The target is glutaredoxin from Sphingobacterium: MARIIKFEKNDCVPCDQVSAYLDNKGISYERVNPFDEPELAVKFKVRTVPTVIVLNGEEIQHRIIGFKPQELEEAIAQ

The starting antibody Fv, with VH and VL each numbered sequentially, was: VH: EVQLQQSGPELVKPGASVKISCKASGYTFTGHHMNWVKQSHGKNLEWIGLINPGNGKTRYNQKFKGKATLTVDKSSRTAYMELLSLTSEDSAVYYCARLGKDSPEMDVWGAGTTVTVSS VL: DIQMTQTTSSLSASLGDRVTISCRASQDIEGYIHWYQQKPDGTVNLLIFYADELHSGVPSRFSGSGSGTDYSLTISNLEQEDIATYFCQQMLRTPWTFGGGTKLEIK

Predicted structure:
Amino acid sequence: MARIIKFEKNDCVPCDQVSAYLDNKGISYERVNPFDEPELAVKFKVRTVPTVIVLNGEEIQHRIIGFKPQELEEAIAQ
Amino acid sequence: EVQLQQSGPELVKPGASVKISCKASGYTFTGHHMNWVKQSHGKNLEWIGLINPGNGKTRYNQKFKGKATLTVDKSSRTAYMELLSLTSEDSAVYYCARLGKDSPEMDVWGAGTTVTVSS
Amino acid sequence: DIQMTQTTSSLSASLGDRVTISCRASQDIEGYIHWYQQKPDGTVNLLIFYADELHSGVPSRFSGSGSGTDYSLTISNLEQEDIATYFCQQMLRTPWTFGGGTKLEIK
């Protein structure tokens, strides 16, 4: 099962759009505020929110910056 | 208009504590982390720590652990910093500064609060 | 801790000049650097974030550049209101640290 991390913050419309998309698809993901976890944001080279990181083990399979439904669909494909 | 209004100057004795405030207006208070920065001798800037006003979570520069305590009051949109066991080395100007909405730069700063520790 | 060094503590230049302020990090900071202007009255303004991105409302005569450990702030066509002290800050790793500042004066 791929690990999905969504970097997000409050008062962020595109962050809400990504959550709505993932929630509608029934996808489990970790929510991380990059300013609560700045070392994690640097580890994954996250400079903006929303950013979705999809991992297989320790390898990044997808990096989706912003609300991009086509890229999200490809990242969660069974 | 986004503003951070800091409390006025403090003259305090060694060994005392002081609590200074930073009242936010013109934006959603819980949407931006709040930093505190020390400026010594009008020159050196040091990051003290930050607080997430949405959940109260803090991060501190190790140098200031035990010296500074960061809190927020969401209802008054005010961030606080308490400085403990004051010495002359704590005499400085202290700034609050919020983080940007989408990136970690300190995009709005308060005018600073001068703390003077004298015997 | 990552140390940030601004070797030049003060600069004098003439109106209209092009001025470059340098900042060196003790290790690669991957462009996680921001630039601030502190006016003589103590007012602090953000100028540049992520090494080269201009903050909203900042005049286009300000620009940033660099990579790795070496970064610069450039002010083209220097104006009277540019009298200030300029600070770099790294935000790659906590504690987030500032350079010592470069005071800019107009001849």
């Amino acid at each position: 099962m791929a690990r999905i991390i969504k970097f997000e913050k409050n008062d962020c419309v595109p962050c809400d759009q990504v959550s709505a998309y993932l929630d509608n698809k029934g996808i489990s993901y970790e929510r991380v505020n990059p300013f609560d976890e700045p070392e994690l944001a640097v580890k994954f080279k996250v400079r903006t929110v929303p950013t979705v990181i999809v991992l297989n083990g320790e390898e990044i399979q997808h990096r989706i910056i912003g609300f991009k439904p086509q890229e999200l669909e490809e990242a969660i494909a069974q | 208009e986004v503003q951070l209004q800091q409390s006025g100057p403090e003259l305090v004795k060694p060994g005392a504590s002081v609590k200074i405030s930073c009242k936010a207006s013109g934006y959603t208070f819980t949407g931006h982390h709040m930093n505190w920065v020390k400026q010594s001798h009008g020159k050196n800037l040091e990051w003290i720590g930050l607080i997430n006003p949405g959940n109260g979570k803090t991060r501190y520069n190790q140098k200031f652990k035990g010296k500074a305590t960061l809190t927020v009051d969401k209802s008054s949109r005010t961030a606080y910093m308490e400085l403990l066991s004051l010495t002359s080395e704590d005499s400085a100007v202290y700034y609050c500064a919020r983080l940007g909405k989408d990136s970690p730069e300190m995009d709005v700063w308060g005018a600073g609060t001068t703390v003077t520790v004298s015997s | 801790d990552i140390q940030m060094t601004q070797t030049t503590s003060s600069l004098s230049a003439s109106l209209g000049d092009r001025v470059t302020i340098s900042c060196r990090a003790s290790q690669d900071i991957e462009g996680y650097i921001h630039w601030y202007q502190q006016k003589p009255d103590g007012t602090v303004n953000l100028l540049i974030f992520y090494a080269d991105e201009l903050h909203s409302g900042v005049p286009s005569r300000f620009s940033g550049s660099g990579s790795g450990t070496d970064y610069s702030l450039t002010i083209s066509n220097l104006e009277q209101e540019d009298i200030a002290t300029y600070f770099c800050q790294q935000m790659l790793r906590t504690p987030w640290t500032f350079g010592g500042g470069t005071k800019l004066e107009i001849k």

All structures and binding effects here are model predictions, and experiments might show otherwise.

The first step was VL p.Trp96Phe, at a CDR-L3 residue that lay against target Pro38. With this substitution, the binder's predicted hold on the target loosened, and the starting design remained the template. Phenylalanine still reached Pro38. Prolines stack well against aromatic faces, and the smaller ring probably offered less surface.

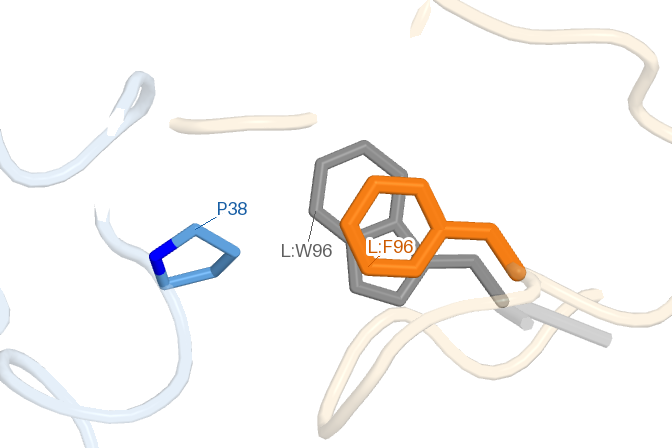
VL p.Trp96Phe beside target Pro38, with the old side chain in gray, the new one in orange and target residues in blue. Only one of the repeated predictions is pictured each time, with dashes for its possible hydrogen bonds; the text counts only contacts that most of the models share.

Next, VH p.His33Tyr was paired with VH p.Lys101Glu. The CDR-H1 histidine had rested on target Phe35 and hydrogen-bonded to Asp36, while the CDR-H3 lysine had made a backbone-mediated hydrogen bond with target Lys9. For this variant, the computed strength of binding shrank sharply, and both were dropped. No reliable pose emerged. Crowding by tyrosine or the charge reversal could have been responsible, but the two could not be separated.

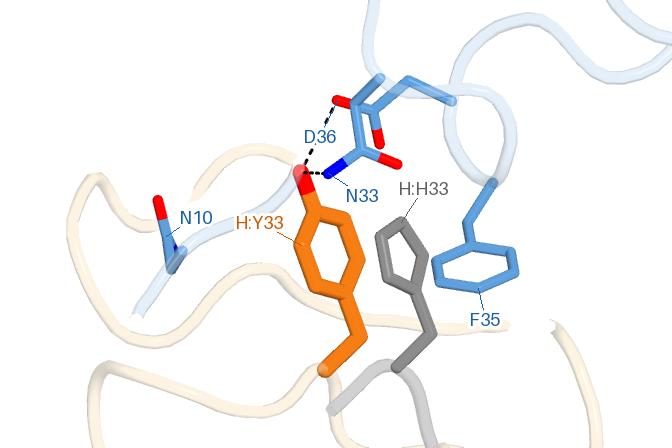
VH p.His33Tyr with target Asn10, Asn33, Phe35 and Asp36.

VH p.Ser103Asn changed a CDR-H3 serine that only grazed target Phe35 and Arg47. It left the binder about as potent as the template in the prediction and was not kept. Asparagine merely brushed Phe35, so one marginal polar residue had apparently replaced another.

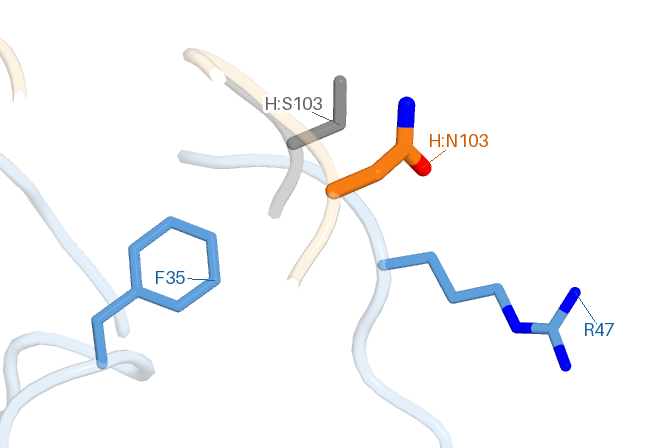
VH p.Ser103Asn near target Phe35 and Arg47.

In CDR-H2, VH p.Leu50Met replaced a leucine in faint contact with target Phe35. The modelled outcome for engagement of the target was an improvement, and this variant became the template. Methionine settled against target Pro38. Its unbranched, flexible side chain probably reached a nonpolar surface that leucine could not.

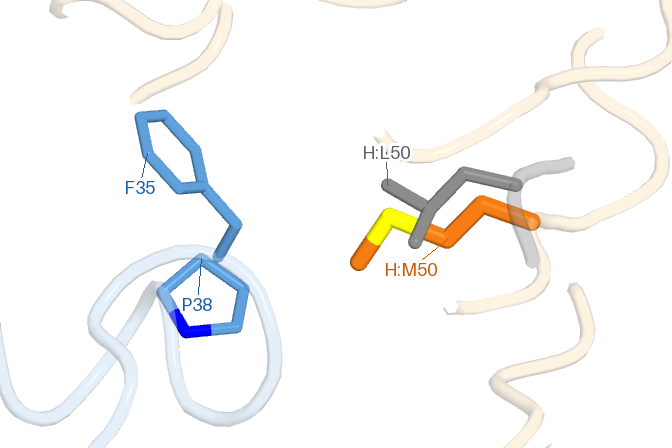
VH p.Leu50Met with target Phe35 and Pro38.

The following step combined the reversion VH p.Met50Leu with VL p.Thr94Glu. The methionine had contacted target Pro38, and the CDR-L3 threonine had hydrogen-bonded to target Glu39. Carrying both, the binder formed a weaker predicted interaction, so the template stood. Leucine returned to skimming Phe35, and glutamate lost the bonds to Glu39, hardly reaching Pro38. Two neighbouring carboxylates would tend to repel, although the reversion alone might have explained the loss.

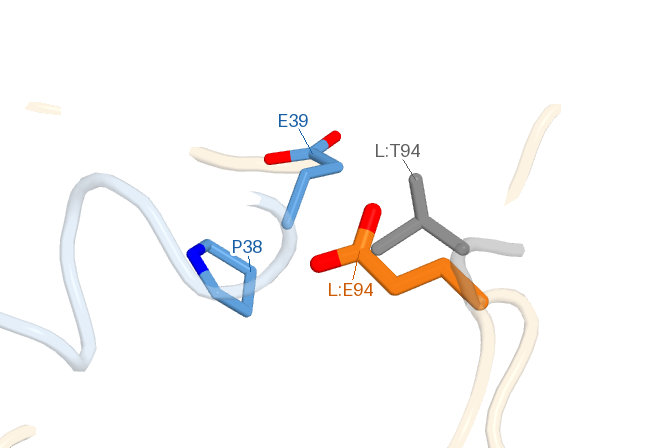
VL p.Thr94Glu beside target Pro38 and Glu39.

VH p.Gly54Arg came with VL p.Leu92Ile. The CDR-H2 glycine had scarcely met target Asn10, and the CDR-L3 leucine had leaned on target Val42. With these substitutions, the predicted hold was essentially unchanged, and neither was retained. Arginine lay against Asn10, isoleucine kept the Val42 contact, and VH Asp102 gained a salt bridge to target Lys9. Exposed polar contacts often barely repay the cost of displacing water, which may have applied here.

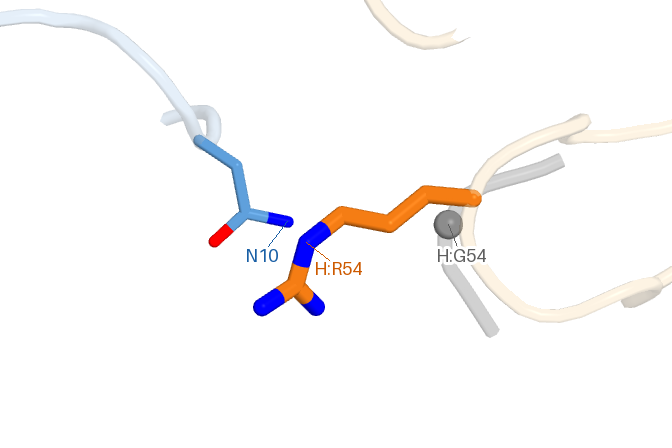
VH p.Gly54Arg next to target Asn10.

VH p.Leu99Arg altered a CDR-H3 leucine that packed against target Phe35. The computed strength of binding persisted at about the same level, and leucine stayed. Arginine also lay on Phe35, and VH His33 gained a hydrogen bond to that residue's backbone. Arginine's long aliphatic stem may have stood in for leucine.

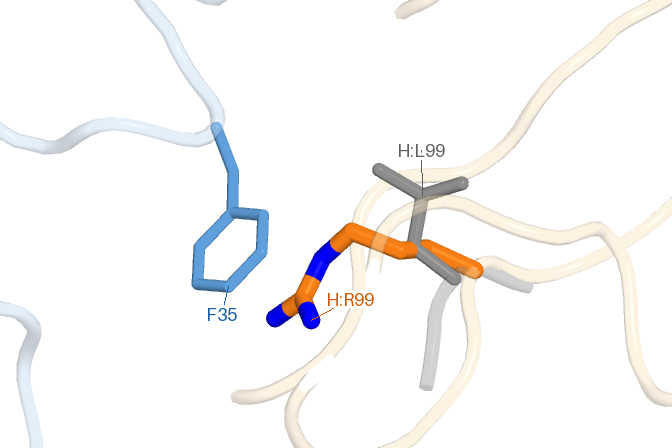
VH p.Leu99Arg beside target Phe35.

VH p.Lys57Arg exchanged a CDR-H2 lysine that rested on target Asp36 and formed a salt bridge with Glu37. The model suggested a binder roughly as potent as the template, which was kept. Arginine reproduced both contacts, so either long, positive side chain seemed to suit this acidic loop.

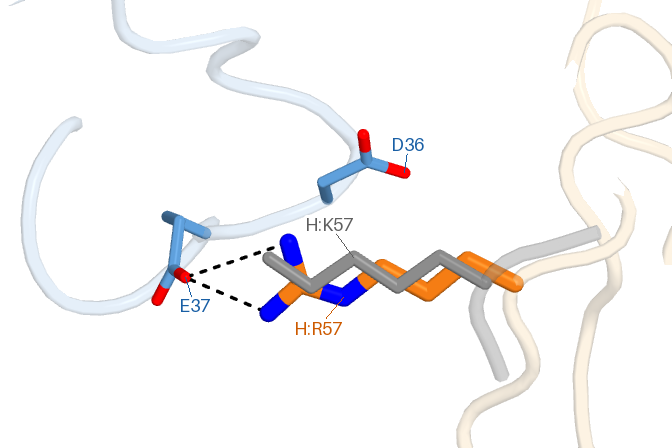
VH p.Lys57Arg with target Asp36 and Glu37.

In CDR-L2, VL p.Tyr50Asn replaced a ring lying against target Arg47. The predicted outcome for engagement was a loss, and tyrosine was retained. Asparagine hardly reached Arg47, and VL Tyr32 also lost its packing on target Val42. An aromatic face can support an arginine through stacking and cation–π attraction, which a short amide probably could not replace.

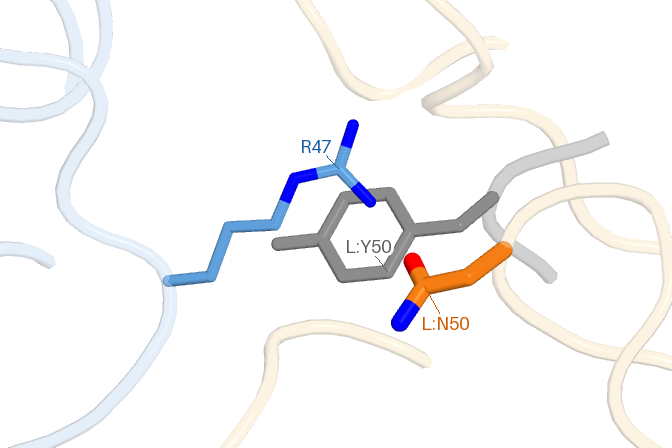
VL p.Tyr50Asn near target Arg47.

VH p.Arg59Leu was then joined by VH p.Gly100Met. The CDR-H2 arginine had hydrogen-bonded to the backbone of target Asp36, packed on Pro38 and formed a salt bridge with Glu39, whereas the CDR-H3 glycine had only grazed target Phe35. The resulting interaction was modelled as weaker than the template's, and the pair was discarded. Leucine kept just the Pro38 contact, and methionine remained marginal. Losing arginine's polar bonds was the likeliest cause, though neither substitution was tested alone.

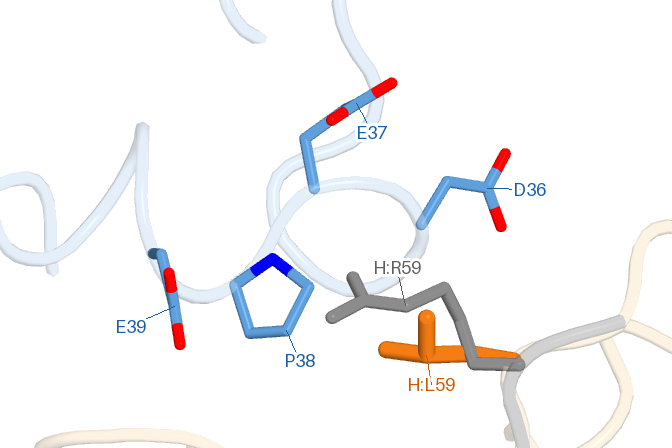
VH p.Arg59Leu with target Asp36, Glu37, Pro38 and Glu39.

Another step paired VH p.Asp102Asn with VL p.Tyr32Trp. The CDR-H3 aspartate had lightly touched target Lys9, Phe35, Arg47 and Thr48, and the CDR-L1 tyrosine had packed on target Val42. With both substitutions, the predicted hold tightened, giving a new template. Tryptophan spread across target Ala41, Val42, Val46 and Arg47, while asparagine made a backbone-to-backbone hydrogen bond with target Val49. VL Tyr50 gained a hydrogen bond to the Arg47 backbone, although VH Met50 lost its packing on Pro38. Broader nonpolar burial and the new hydrogen bonds could each have helped.

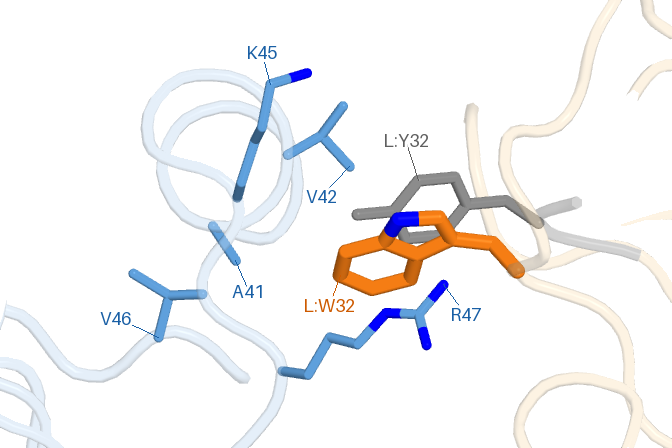
VL p.Tyr32Trp with target Ala41, Val42, Lys45, Val46 and Arg47.

VH p.His33Asn and VL p.Trp32Phe then changed the histidine on target Phe35 and Asp36 and the tryptophan spanning that four-residue patch. For this variant, the computed strength of binding fell steeply, and the template stood. Asparagine hydrogen-bonded to Asp36 and the Phe35 backbone but no longer packed on Phe35, and phenylalanine retained only Val42. VH Arg59 lost its Pro38 contact. New contacts from VH Met50 to Pro38, and from VH Asn52 and Asn55 to Asp36, did not compensate. Reduced ring packing at either site, or both, was a plausible cause.

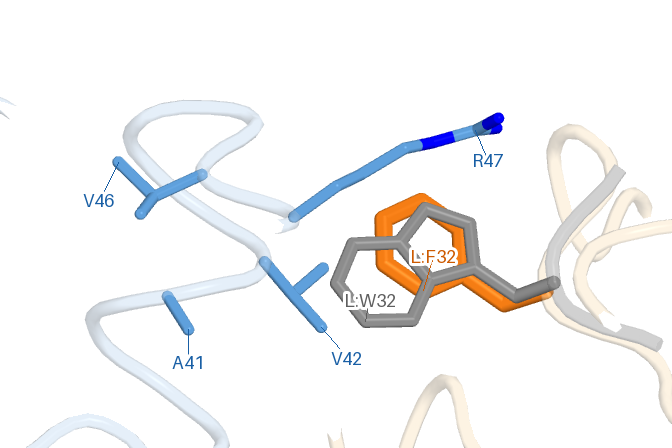
VL p.Trp32Phe with target Ala41, Val42, Val46 and Arg47.

VH p.Ser103Val revisited the serine that skimmed target Phe35 and Arg47. It rendered the binder less potent in the prediction and was set aside. Valine packed on target Pro34 and Phe35, VH Met50 regained Pro38, and VL Glu53 formed a salt bridge with Arg47. However, VH Thr30 and Gly31 lost their hydrogen bonds to target Asn10 and Lys9, and VH Arg59 came off Pro38. Unlike the tolerated asparagine, the branched, nonpolar valine seemed to shift the pose, gaining local contacts at a cost elsewhere.

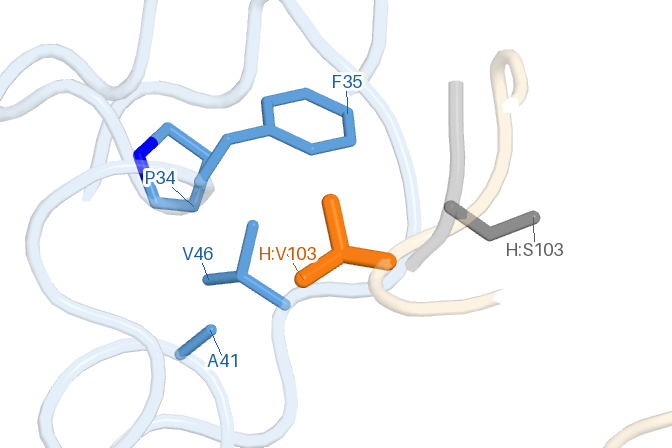
VH p.Ser103Val, with the old binder laid onto the new pose, near target Pro34, Phe35, Ala41 and Val46.

VL p.Trp96Leu returned to the tryptophan on target Pro38. The modelled outcome for engagement was a loss, so tryptophan stayed. Leucine made no consistent contact with the target. Together with the phenylalanine result, this suggested that the position needed a large ring system to cover the proline.

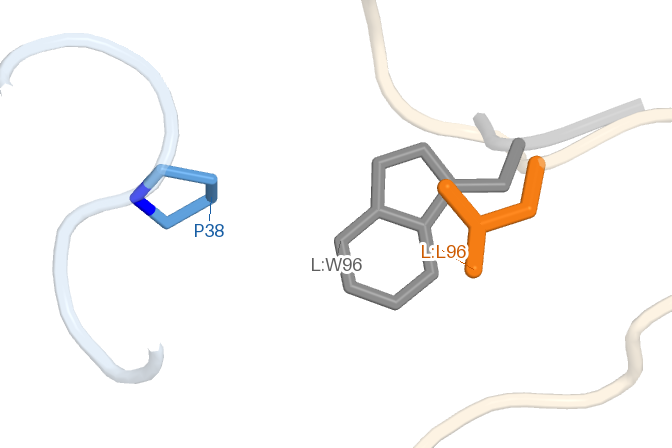
VL p.Trp96Leu near target Pro38.

In CDR-H1, VH p.Gly31Ala changed a glycine whose backbone hydrogen-bonded to target Lys9. Carrying it, the binder formed a predicted interaction that roughly matched the template's, and it was not adopted. Alanine packed on target Asp11, but the Lys9 bond was gone, apparently an even trade.

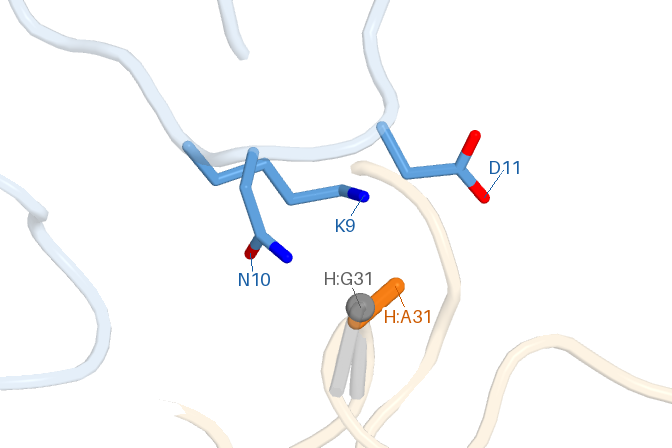
VH p.Gly31Ala with target Lys9, Asn10 and Asp11.

VL p.Leu92Tyr replaced the leucine resting on target Val42. With this substitution, the computed hold tightened, and the variant became the template. Tyrosine packed on the same valine, so the contacts alone did not explain the gain. Its broad ring may have covered this helical residue better than leucine, or the similarly sized isoleucine tried earlier in a pair.

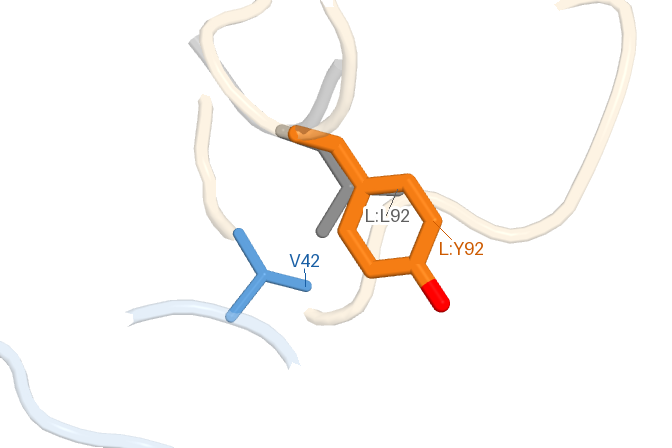
VL p.Leu92Tyr beside target Val42.

VH p.Asn55Arg altered a CDR-H2 asparagine in slight contact with target Asp36. For this variant, the predicted strength of binding held about level, and the template was unchanged. Arginine found no stable partner, and VH His33 lost its hydrogen bond to the Phe35 backbone. A positive charge near the acidic loop seemed to add little without the geometry to pair with it.

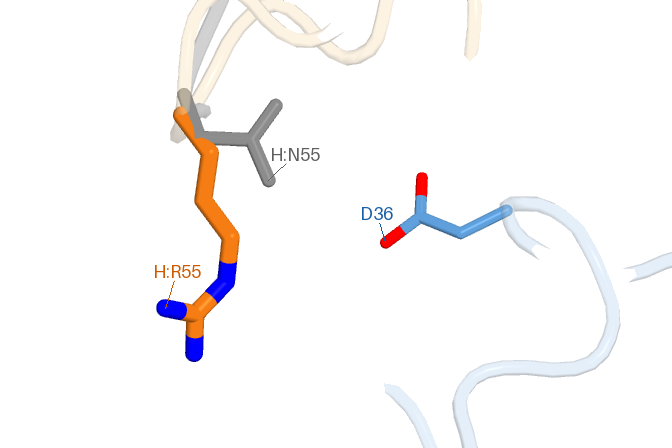
VH p.Asn55Arg near target Asp36.

The best design carried VH p.Leu50Met, VH p.Asp102Asn, VL p.Tyr32Trp and VL p.Leu92Tyr. It had a confidently modelled interface and was predicted to bind far better than the starting design.

Its sequence was: VH: EVQLQQSGPELVKPGASVKISCKASGYTFTGHHMNWVKQSHGKNLEWIGMINPGNGKTRYNQKFKGKATLTVDKSSRTAYMELLSLTSEDSAVYYCARLGKNSPEMDVWGAGTTVTVSS VL: DIQMTQTTSSLSASLGDRVTISCRASQDIEGWIHWYQQKPDGTVNLLIFYADELHSGVPSRFSGSGSGTDYSLTISNLEQEDIATYFCQQMYRTPWTFGGGTKLEIK

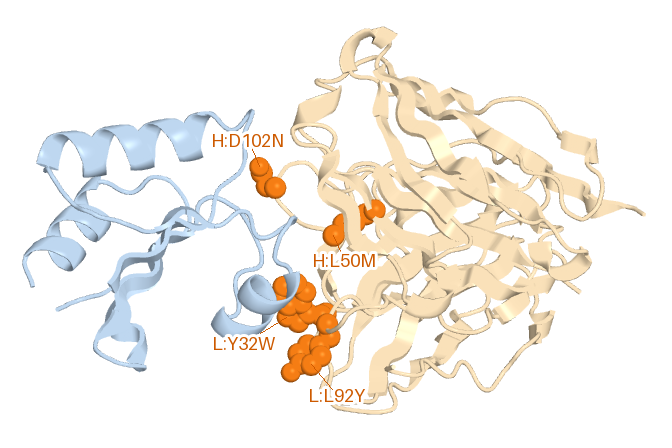
The whole final complex, with the target in pale blue, the binder in pale orange and side chains that differ from the start as orange spheres.

Overall, the predictions favored large aromatic side chains on the target's nonpolar surfaces and Arg47: VL Trp96 on Pro38, VL Tyr92 on Val42, VL Trp32 across Ala41, Val42, Val46 and Arg47, and VL Tyr50 against Arg47. Target Phe35 was covered by VH His33, Leu99 and Pro104. Methionine was preferred to leucine at VH 50, although its Pro38 contact did not persist.

The target's acidic residues were best met by hydrogen-bond donors and well-placed positive charges: VH His33 and Asn52 for Asp36, lysine or arginine at VH 57 for Glu37, and VH Arg59 and VL Thr94 for Glu39. Further hydrogen bonds tied VH Thr28, Thr30 and Gly31 to the target's Lys9–Asp11 loop, and VH Asn102 to target Thr48 and Val49.

The predictions argued against shrinking the aromatics at VL 96 and VL 50 or placing valine at VH 103. Less certainly, because these substitutions came in pairs, they also disfavored replacing VH His33 or Arg59, reversing the charge at VH 101, shrinking VL Trp32, or putting an acid at VL 94. Extra arginines at the margins brought no predicted benefit.